Editing an antibody Fv against a Shewanella (2Fe-2S)-binding protein

The target is a (2Fe-2S)-binding protein from Shewanella.

Target sequence: MPTIIQVNGKFYPVKDETVLEVLEKAGIEIYSQCRDGYCGACKCKTTNPESVKHKDDILAAFDPESEILACSSKVIDGETLVLKM

Starting Fv, numbered sequentially along each chain: VH: QVQLVQSGAEVKKPGSSVKVSCKASGGSFSKVYISWVRQAPGQGLEWMGGIFVLSGTTNYAQKFQGRVTITADESTSTAYMELSSLRSEDTAVYYCARHRPGGRYSSSSDSYYEVIWGQGTTVTVSS VL: QSALTQPASVSASPGQSITISCTGTSSDTGILAFPSWYQQHPGKAPKLLIFDVSKRPSGVSHRFSGSKSGNTASLTISGLQAEDEADYYCASYAKHEFTVFGTGTKVTVL

This is the structural model for those sequences.
Amino acid sequence: MPTIIQVNGKFYPVKDETVLEVLEKAGIEIYSQCRDGYCGACKCKTTNPESVKHKDDILAAFDPESEILACSSKVIDGETLVLKM
Amino acid sequence: QVQLVQSGAEVKKPGSSVKVSCKASGGSFSKVYISWVRQAPGQGLEWMGGIFVLSGTTNYAQKFQGRVTITADESTSTAYMELSSLRSEDTAVYYCARHRPGGRYSSSSDSYYEVIWGQGTTVTVSS
Amino acid sequence: QSALTQPASVSASPGQSITISCTGTSSDTGILAFPSWYQQHPGKAPKLLIFDVSKRPSGVSHRFSGSKSGNTASLTISGLQAEDEADYYCASYAKHEFTVFGTGTKVTVL
């Protein structure tokens, strides 16, 4: 199964990129600051946060039931991440 | 319940070094960030640096870069902060704090972020 | 300047509400994306009061609320009580400092 990010009804294929990198390549506006999981500026809302894996070194607060850190997460192989943007 | 217990007060001479310990009891030590914060008498809080215990990755405030070394020992659940080339201006209470960022798992509802502080270690630098 | 500026002191009578501001400079870092607040009683370690702009840890009274507008965060204490007399610090990420604390505010209950 392909690995996908869905935003506003559009589907974006994922290779070996962070969520943030996929959104930036797609021209989707997203705020970032540290790009390393420290500040929380890249926080995104999602209906299925379990579809990503975050890197180990995370300091920013985010609600794991509804949010992901775009800069420090990758979509799990074969999953579709659904962002609420 | 997690507690952070720091080493006892120290009196140091200018030019020497001090190494303060911060021992965690209860809870996991491997997936946390330990920060070090100091407070000079009558002054505010000043962040010095910290360490991601699992990876060993450290961050240092520019003011302390080159004088501070932060380490952690998972086998003893203890973090350390060493400050070298001490001056009288380094007289302060030194705190460690444990940050547990990231999520809550599904069955409970409350907070998804936690910071627990040690009791503080007074370091006095006098000539 | 990369400091977070707070008023040095604020005072009010029991039962009143106070608001403590925390202002960063937009020219430095984009400070205050997701600020936190700490309470410190004399001789004690600080305690996390608010994280992620407005969230209260378990056990923190609903009398404490946080908000942010632009480059200014605010902590509001409603129904002021004697035990609220303490020092209050905001904190946030800053690019070159990693973590920055505000200058601190002493709250006095009259």

All structures and effects on binding described here are computed predictions, not laboratory measurements.

The first candidate changes H:phenylalanine 52 to isoleucine in CDR-H2 (H: and L: mark the binder's heavy and light chains; target residues have no prefix). It underperforms the starting design in silico by a wide margin. The original ring lies against Tyr38, Asp57, Ile58 and Leu59, and with isoleucine no reliable complex is predicted. Both side chains are hydrophobic, so the broad, flat face of the ring is probably what these loops need.

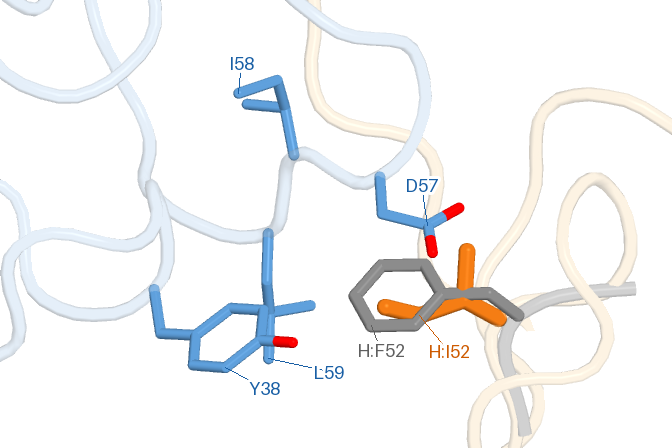
H:phenylalanine 52 to isoleucine is overlaid on the earlier pose, with the old side chain gray, the new one orange, and target Tyr38, Asp57, Ile58 and Leu59 blue. Each close-up shows one of several predicted models, with close polar atoms joined by dashes; a bond that most other predictions lack is treated as absent in the text.

In CDR-H3, changing H:tyrosine 112 to isoleucine underperforms the starting design. The tyrosine stretches along the target loop of Ala61, Phe62, Asp63 and Pro64, whereas isoleucine makes no lasting contact, presumably because it lacks the reach.

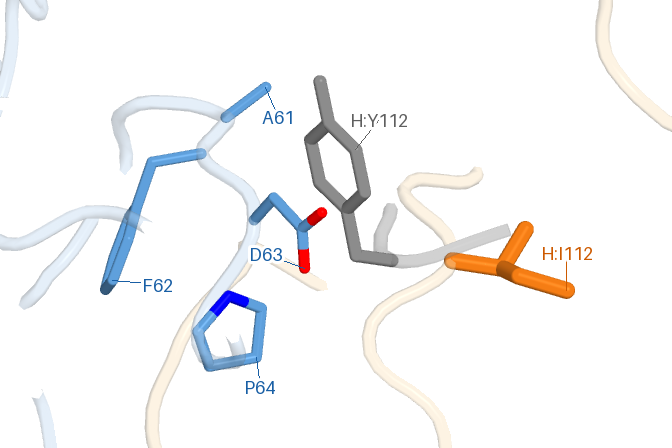
H:tyrosine 112 to isoleucine is shown beside target Ala61, Phe62, Asp63 and Pro64.

Changing H:tyrosine 112 to valine underperforms as well. The small branched side chain lets go of the same loop. Elsewhere, L:Phe51 comes to rest on Ala61, while L:Lys55 moves near the likewise positive Lys43. That trade apparently does not make up for the ring, and the starting design remains the running best.

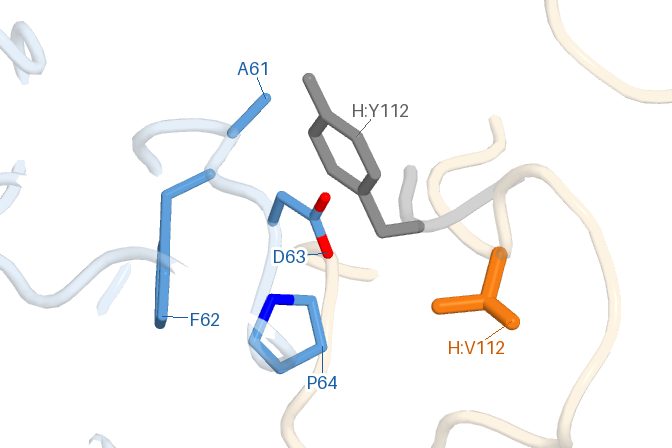
H:tyrosine 112 to valine is shown with the target loop from Ala61 to Pro64.

The next candidate combines H:threonine 57 to lysine in CDR-H2 with L:alanine 94 to aspartate in CDR-L3, and it outperforms the running best in silico. Where threonine hydrogen-bonds to Asp57, the longer, positive lysine forms a salt bridge with Asp36 and a hydrogen bond to Tyr38. Position L:94 has no consistent contact before or after. The lysine is therefore the likelier contributor, though neither edit is tested alone. Both are carried forward.

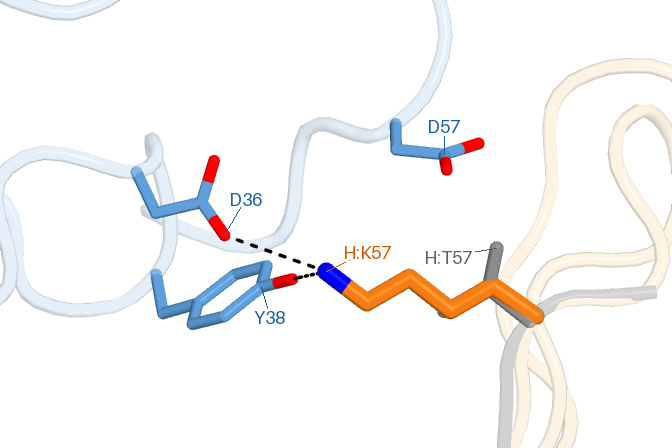
H:threonine 57 to lysine is shown with target Asp36, Tyr38 and Asp57.

Changing L:glutamate 97 to lysine in CDR-L3 outperforms that design and joins the running best. The glutamate has no settled partner, but lysine lies against Asp36 and Tyr38 and makes a salt bridge with Asp36. A positive charge facing this acidic residue plausibly explains the gain.

The surroundings adjust too. H:Asn59 settles on Tyr38, L:Tyr93 exchanges its packing against Gln33 for a backbone hydrogen bond, and L:Phe98 releases Tyr38 and Leu59. H:Lys57 now sits near the target's Lys55, a possible source of repulsion.

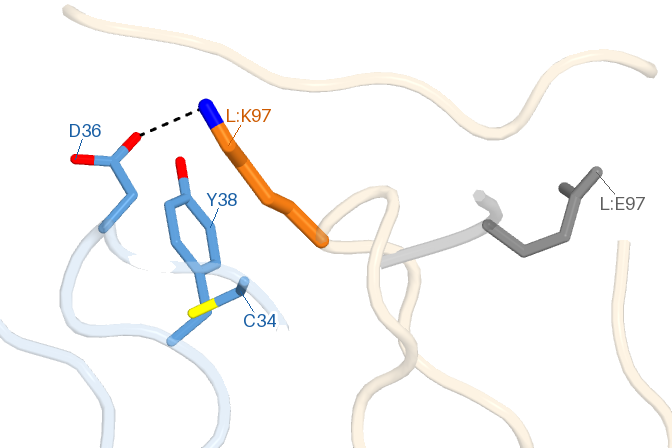
L:glutamate 97 to lysine is shown near target Cys34, Asp36 and Tyr38, with the old binder overlaid on the new pose.

A candidate with H:tyrosine 33 to isoleucine, in CDR-H1, falls far below the running best in silico. The tyrosine is among several side chains gathered around Leu59, and without it the Fv cannot be placed with confidence. Isoleucine likely covers too little of that leucine to stand in for a ring.

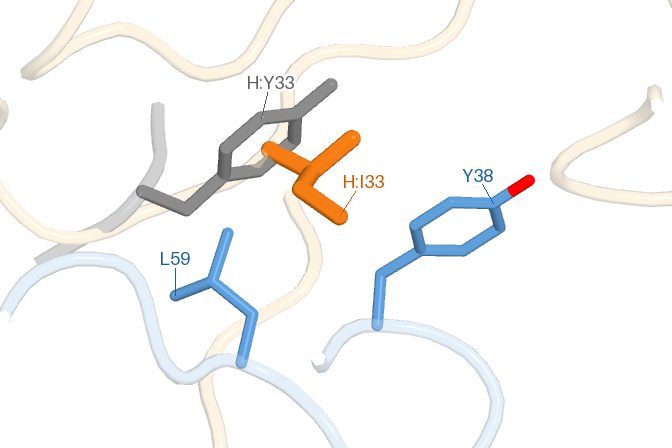
H:tyrosine 33 to isoleucine is shown beside target Tyr38 and Leu59.

The edit H:phenylalanine 52 to isoleucine returns on the current running best, and it underperforms severely. The ring's packing against Tyr38 and the Asp57 to Leu59 stretch again gives way to an uncertain complex. The added salt bridges to Asp36 seem unable to compensate.

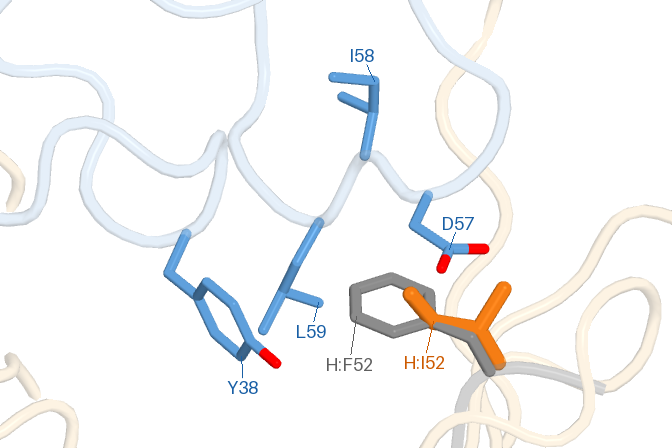
H:phenylalanine 52 to isoleucine is overlaid on the earlier pose among target Tyr38, Asp57, Ile58 and Leu59.

Pairing H:serine 55 to aspartate in CDR-H2 with H:tyrosine 112 to serine greatly underperforms the running best, leaving no trustworthy pose. H:Ser55 hydrogen-bonds to Asp57, so an aspartate there would set one carboxylate against another. Serine at H:112 would also leave the Ala61 to Pro64 loop uncovered. Either could do harm, and their shares cannot be separated.

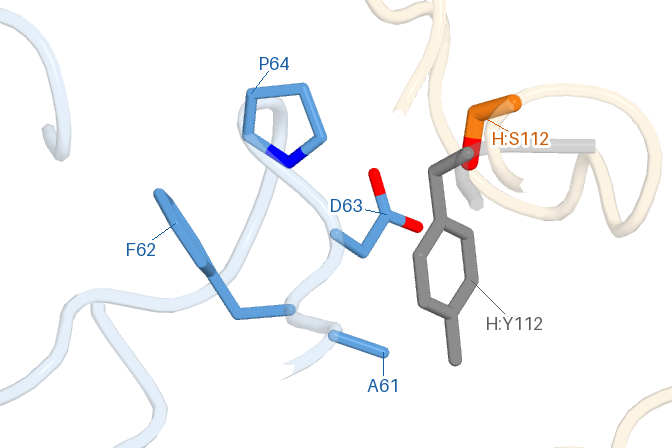
H:tyrosine 112 to serine is overlaid on the earlier pose beside target Ala61, Phe62, Asp63 and Pro64.

Next come H:histidine 99 to glutamate in CDR-H3 and L:aspartate 52 to alanine in CDR-L2, which together underperform by a large margin. In the running best, the histidine rests on Leu59, while the aspartate bridges to Lys43 and touches Ala61, albeit close to the negative Glu67. The candidate has no dependable structure to inspect. A charge beside a hydrophobic leucine and a lost salt bridge are both plausible causes.

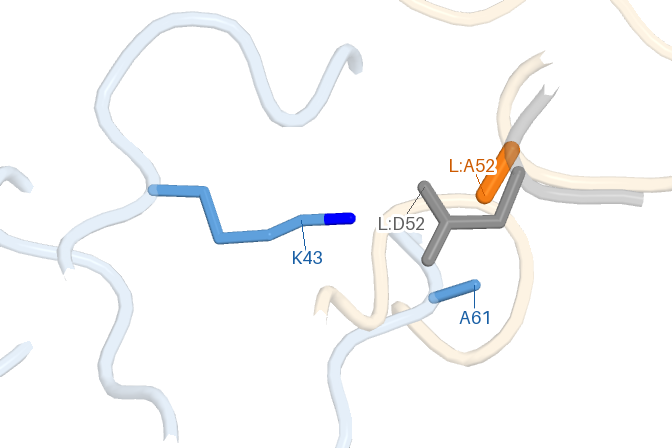
L:aspartate 52 to alanine is overlaid on the earlier pose with target Lys43 and Ala61.

Changing L:tyrosine 93 to phenylalanine in CDR-L3 performs on a par with the running best and is not kept. Phenylalanine preserves the packing against Tyr38, Cys39 and Leu59, along with the backbone hydrogen bond to Gln33, although L:Asp52 slips off Ala61. The hydroxyl appears dispensable.

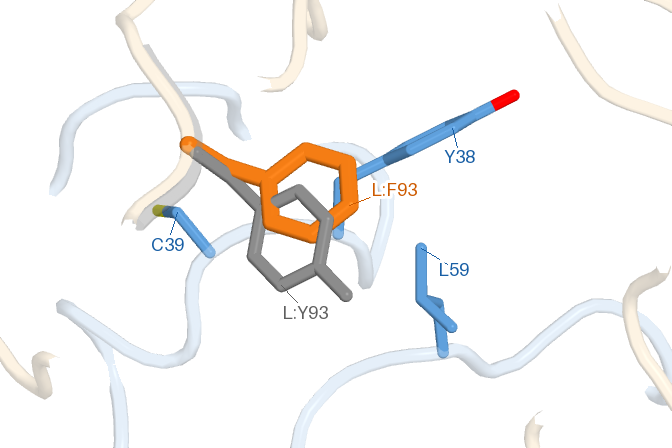
L:tyrosine 93 to phenylalanine is shown against target Tyr38, Cys39 and Leu59.

With L:lysine 97 to aspartate, the candidate underperforms in silico. The salt bridge to Asp36 disappears, and the short acidic side chain finds no other partner. L:Phe98 regains Tyr38, but L:Tyr93 loses its hold on Gln33 and Leu59, and L:Asp52 leaves Ala61. Both acids tried at L:97 fare worse than lysine, as expected if pairing with Asp36 matters.

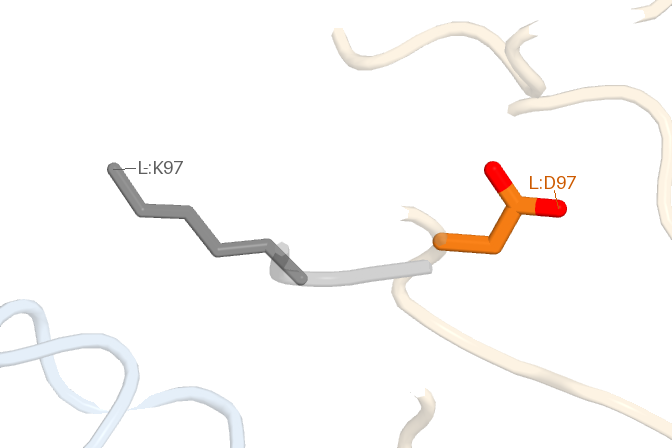
L:lysine 97 to aspartate is shown with the old binder overlaid on the new pose and no target residue near enough to draw.

Combining H:phenylalanine 52 to isoleucine with H:tyrosine 113 to valine in CDR-H3 underperforms heavily. The pair removes the ring spanning Tyr38 and Leu59 and the ring resting on Ala61, and no convincing complex emerges. Since the H:52 edit is already so damaging alone, this says little about H:Tyr113.

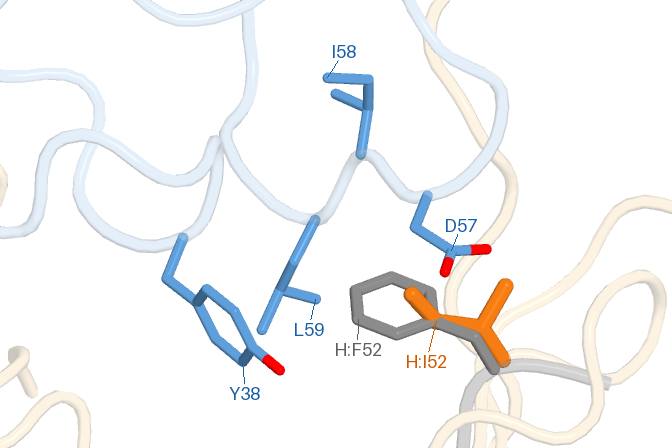
H:phenylalanine 52 to isoleucine is superimposed on the earlier pose near target Tyr38, Asp57, Ile58 and Leu59.

A candidate carrying L:aspartate 52 to tryptophan and L:tyrosine 93 to leucine sharply underperforms the running best, and its placement on the target is unresolved. Tryptophan would put a bulky, neutral group where a carboxylate pairs with Lys43. Leucine would remove the aromatic face against Tyr38, Cys39 and Leu59 that phenylalanine preserves. The loss could come from either edit or both.

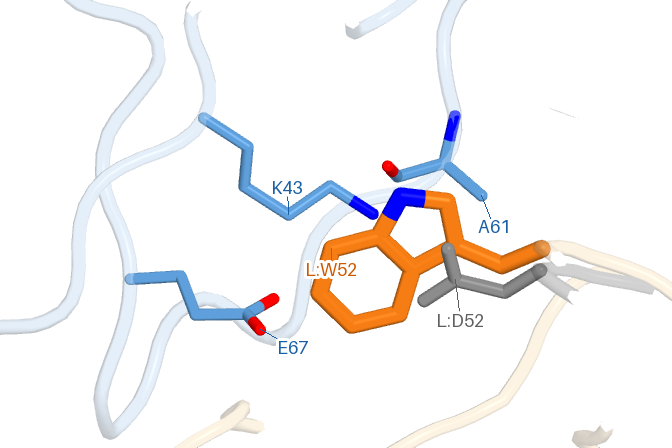
L:aspartate 52 to tryptophan is overlaid on the earlier pose beside target Lys43, Ala61 and Glu67.

Changing L:lysine 97 to tyrosine underperforms in silico. The ring does reach the target, at Cys34, but gives up the lysine's packing against Asp36 and Tyr38 and its salt bridge. This suggests that the position benefits from positive charge itself, beyond simply being rid of an acid.

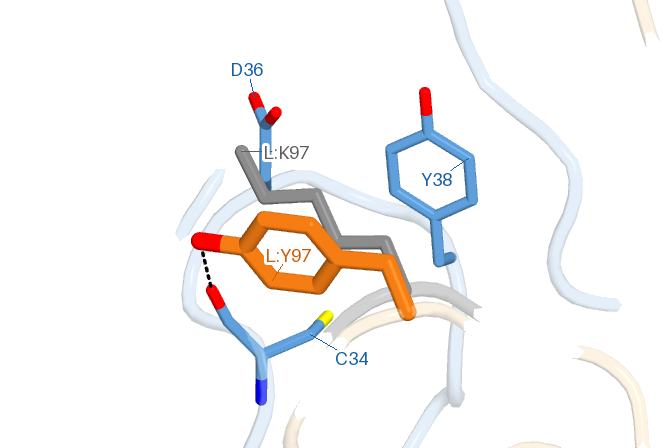
L:lysine 97 to tyrosine is shown with target Cys34, Asp36 and Tyr38.

In CDR-H3, H:proline 101 to tyrosine underperforms by a wide margin. Proline fits against Ile58 and Leu59, and the tyrosine candidate yields no reliable pose. The larger side chain may crowd this spot, or the CDR may depend on proline's restricted backbone for its shape.

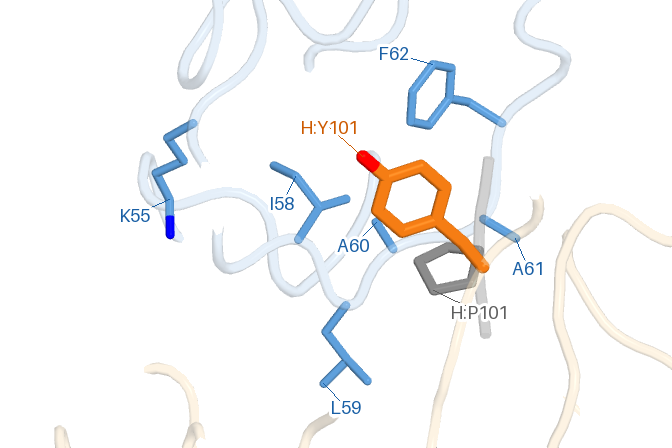
H:proline 101 to tyrosine is shown near target Lys55 and the stretch from Ile58 to Phe62.

Further along CDR-H3, H:arginine 104 to tyrosine roughly matches the running best and is not carried forward. Arginine forms salt bridges with Asp63 and Glu65. Tyrosine instead lies against Asp56 and Ile58 and hydrogen-bonds to the backbone of Asp56, while L:Asp52 loses touch with Ala61. The two arrangements seem to be of similar value.

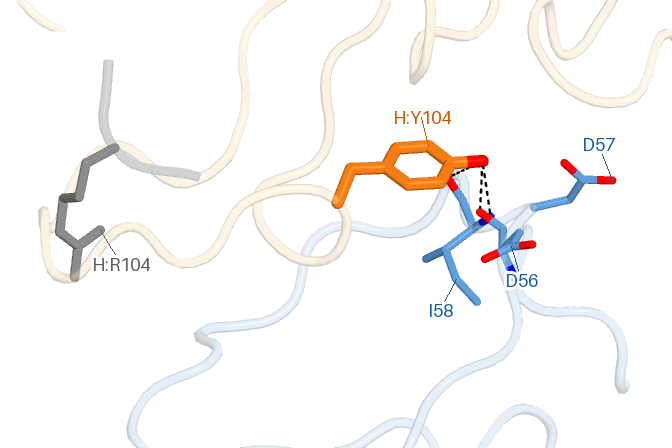
H:arginine 104 to tyrosine is shown by target Asp56, Asp57 and Ile58, with the old binder overlaid on the new pose.

Changing H:tyrosine 112 to arginine underperforms the running best. Although the loop that the tyrosine covers includes Asp63, arginine makes no stable contact with it. H:Arg104 also loses its salt bridges to Asp63 and Glu65, while L:Phe51 picks up Ala61. Since a long side chain falls short just as isoleucine and valine do, the flat ring probably matters more than reach alone.

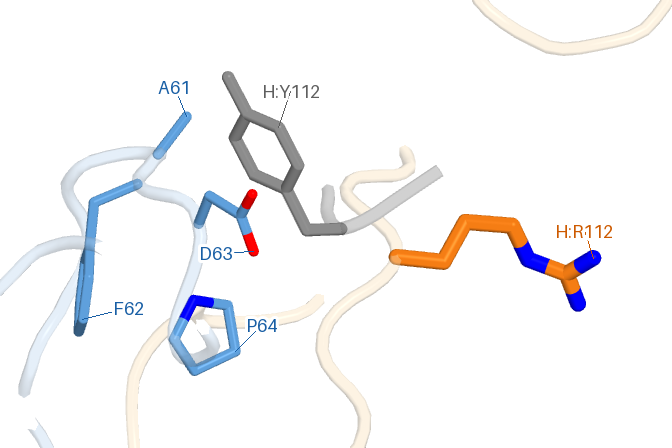
H:tyrosine 112 to arginine is shown beside target Ala61, Phe62, Asp63 and Pro64.

In CDR-L1, L:phenylalanine 34 to serine outperforms the running best in silico and is kept. Phenylalanine presses against Gly40, Ala41 and Lys43, whereas serine only grazes Cys39, Lys43 and Ala61. These contacts do not explain the gain. One possibility is that a smaller side chain lets the CDR settle more comfortably against the target.

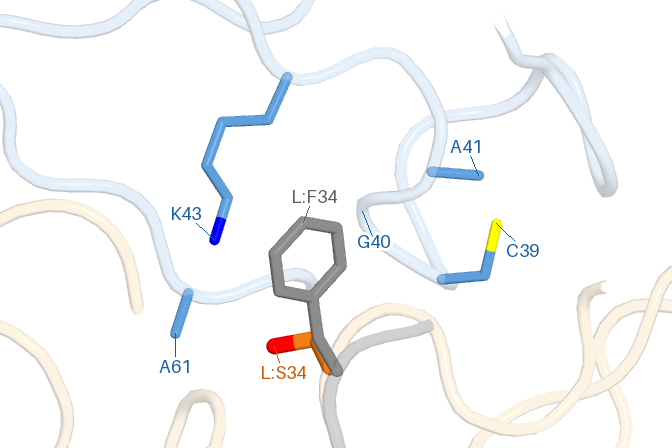
L:phenylalanine 34 to serine is shown with target Cys39, Gly40, Ala41, Lys43 and Ala61.

That candidate is the best overall. It far outperforms the starting design in silico, and its interface is predicted with confidence. It carries H:threonine 57 to lysine, L:alanine 94 to aspartate, L:glutamate 97 to lysine and L:phenylalanine 34 to serine.

Final Fv: VH: QVQLVQSGAEVKKPGSSVKVSCKASGGSFSKVYISWVRQAPGQGLEWMGGIFVLSGKTNYAQKFQGRVTITADESTSTAYMELSSLRSEDTAVYYCARHRPGGRYSSSSDSYYEVIWGQGTTVTVSS VL: QSALTQPASVSASPGQSITISCTGTSSDTGILASPSWYQQHPGKAPKLLIFDVSKRPSGVSHRFSGSKSGNTASLTISGLQAEDEADYYCASYDKHKFTVFGTGTKVTVL

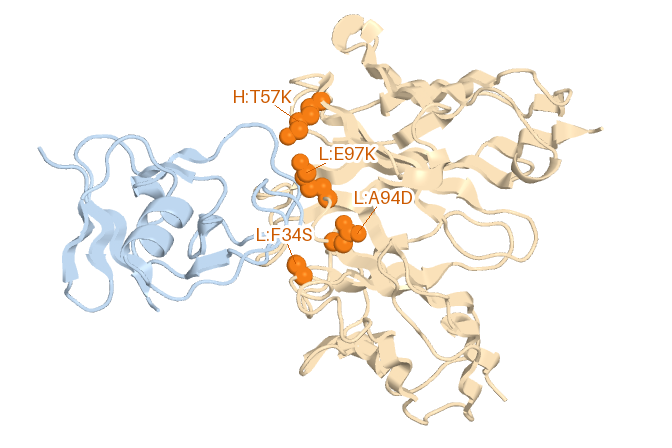
The whole final complex is shown with the target pale blue, the binder pale orange, and the side chains that differ from the start as orange spheres.

Against this target, the predictions favor a binder that surrounds Leu59 and Tyr38 with rings. H:Tyr33, H:Phe52 and H:Pro101 appear central, since isoleucine at either aromatic position, or tyrosine for the proline, is very costly. L:93 accepts tyrosine or phenylalanine. Along the Ala61 to Pro64 loop, tyrosine at H:112 is preferred to isoleucine, valine or arginine. H:Ser55, H:His99, H:Tyr113 and L:Asp52 keep their contacts in the final model and are sensible to retain, although each is edited only alongside another position.

Around that core, the predictions favor positive charge facing Asp36. The evidence is clearest for lysine at L:97, where acids and tyrosine do worse, and less direct for lysine at H:57. Position H:104 can use either arginine or tyrosine, with different partners. At L:34, a small serine is favored over phenylalanine, in a final model where the neighbouring L:Gly30 and L:Ile31 make backbone hydrogen bonds to Gln33 and L:Ala33 rests on Ala41. Predicted binding is thus best served by keeping the central rings, offering lysine to Asp36 and avoiding bulk at L:34.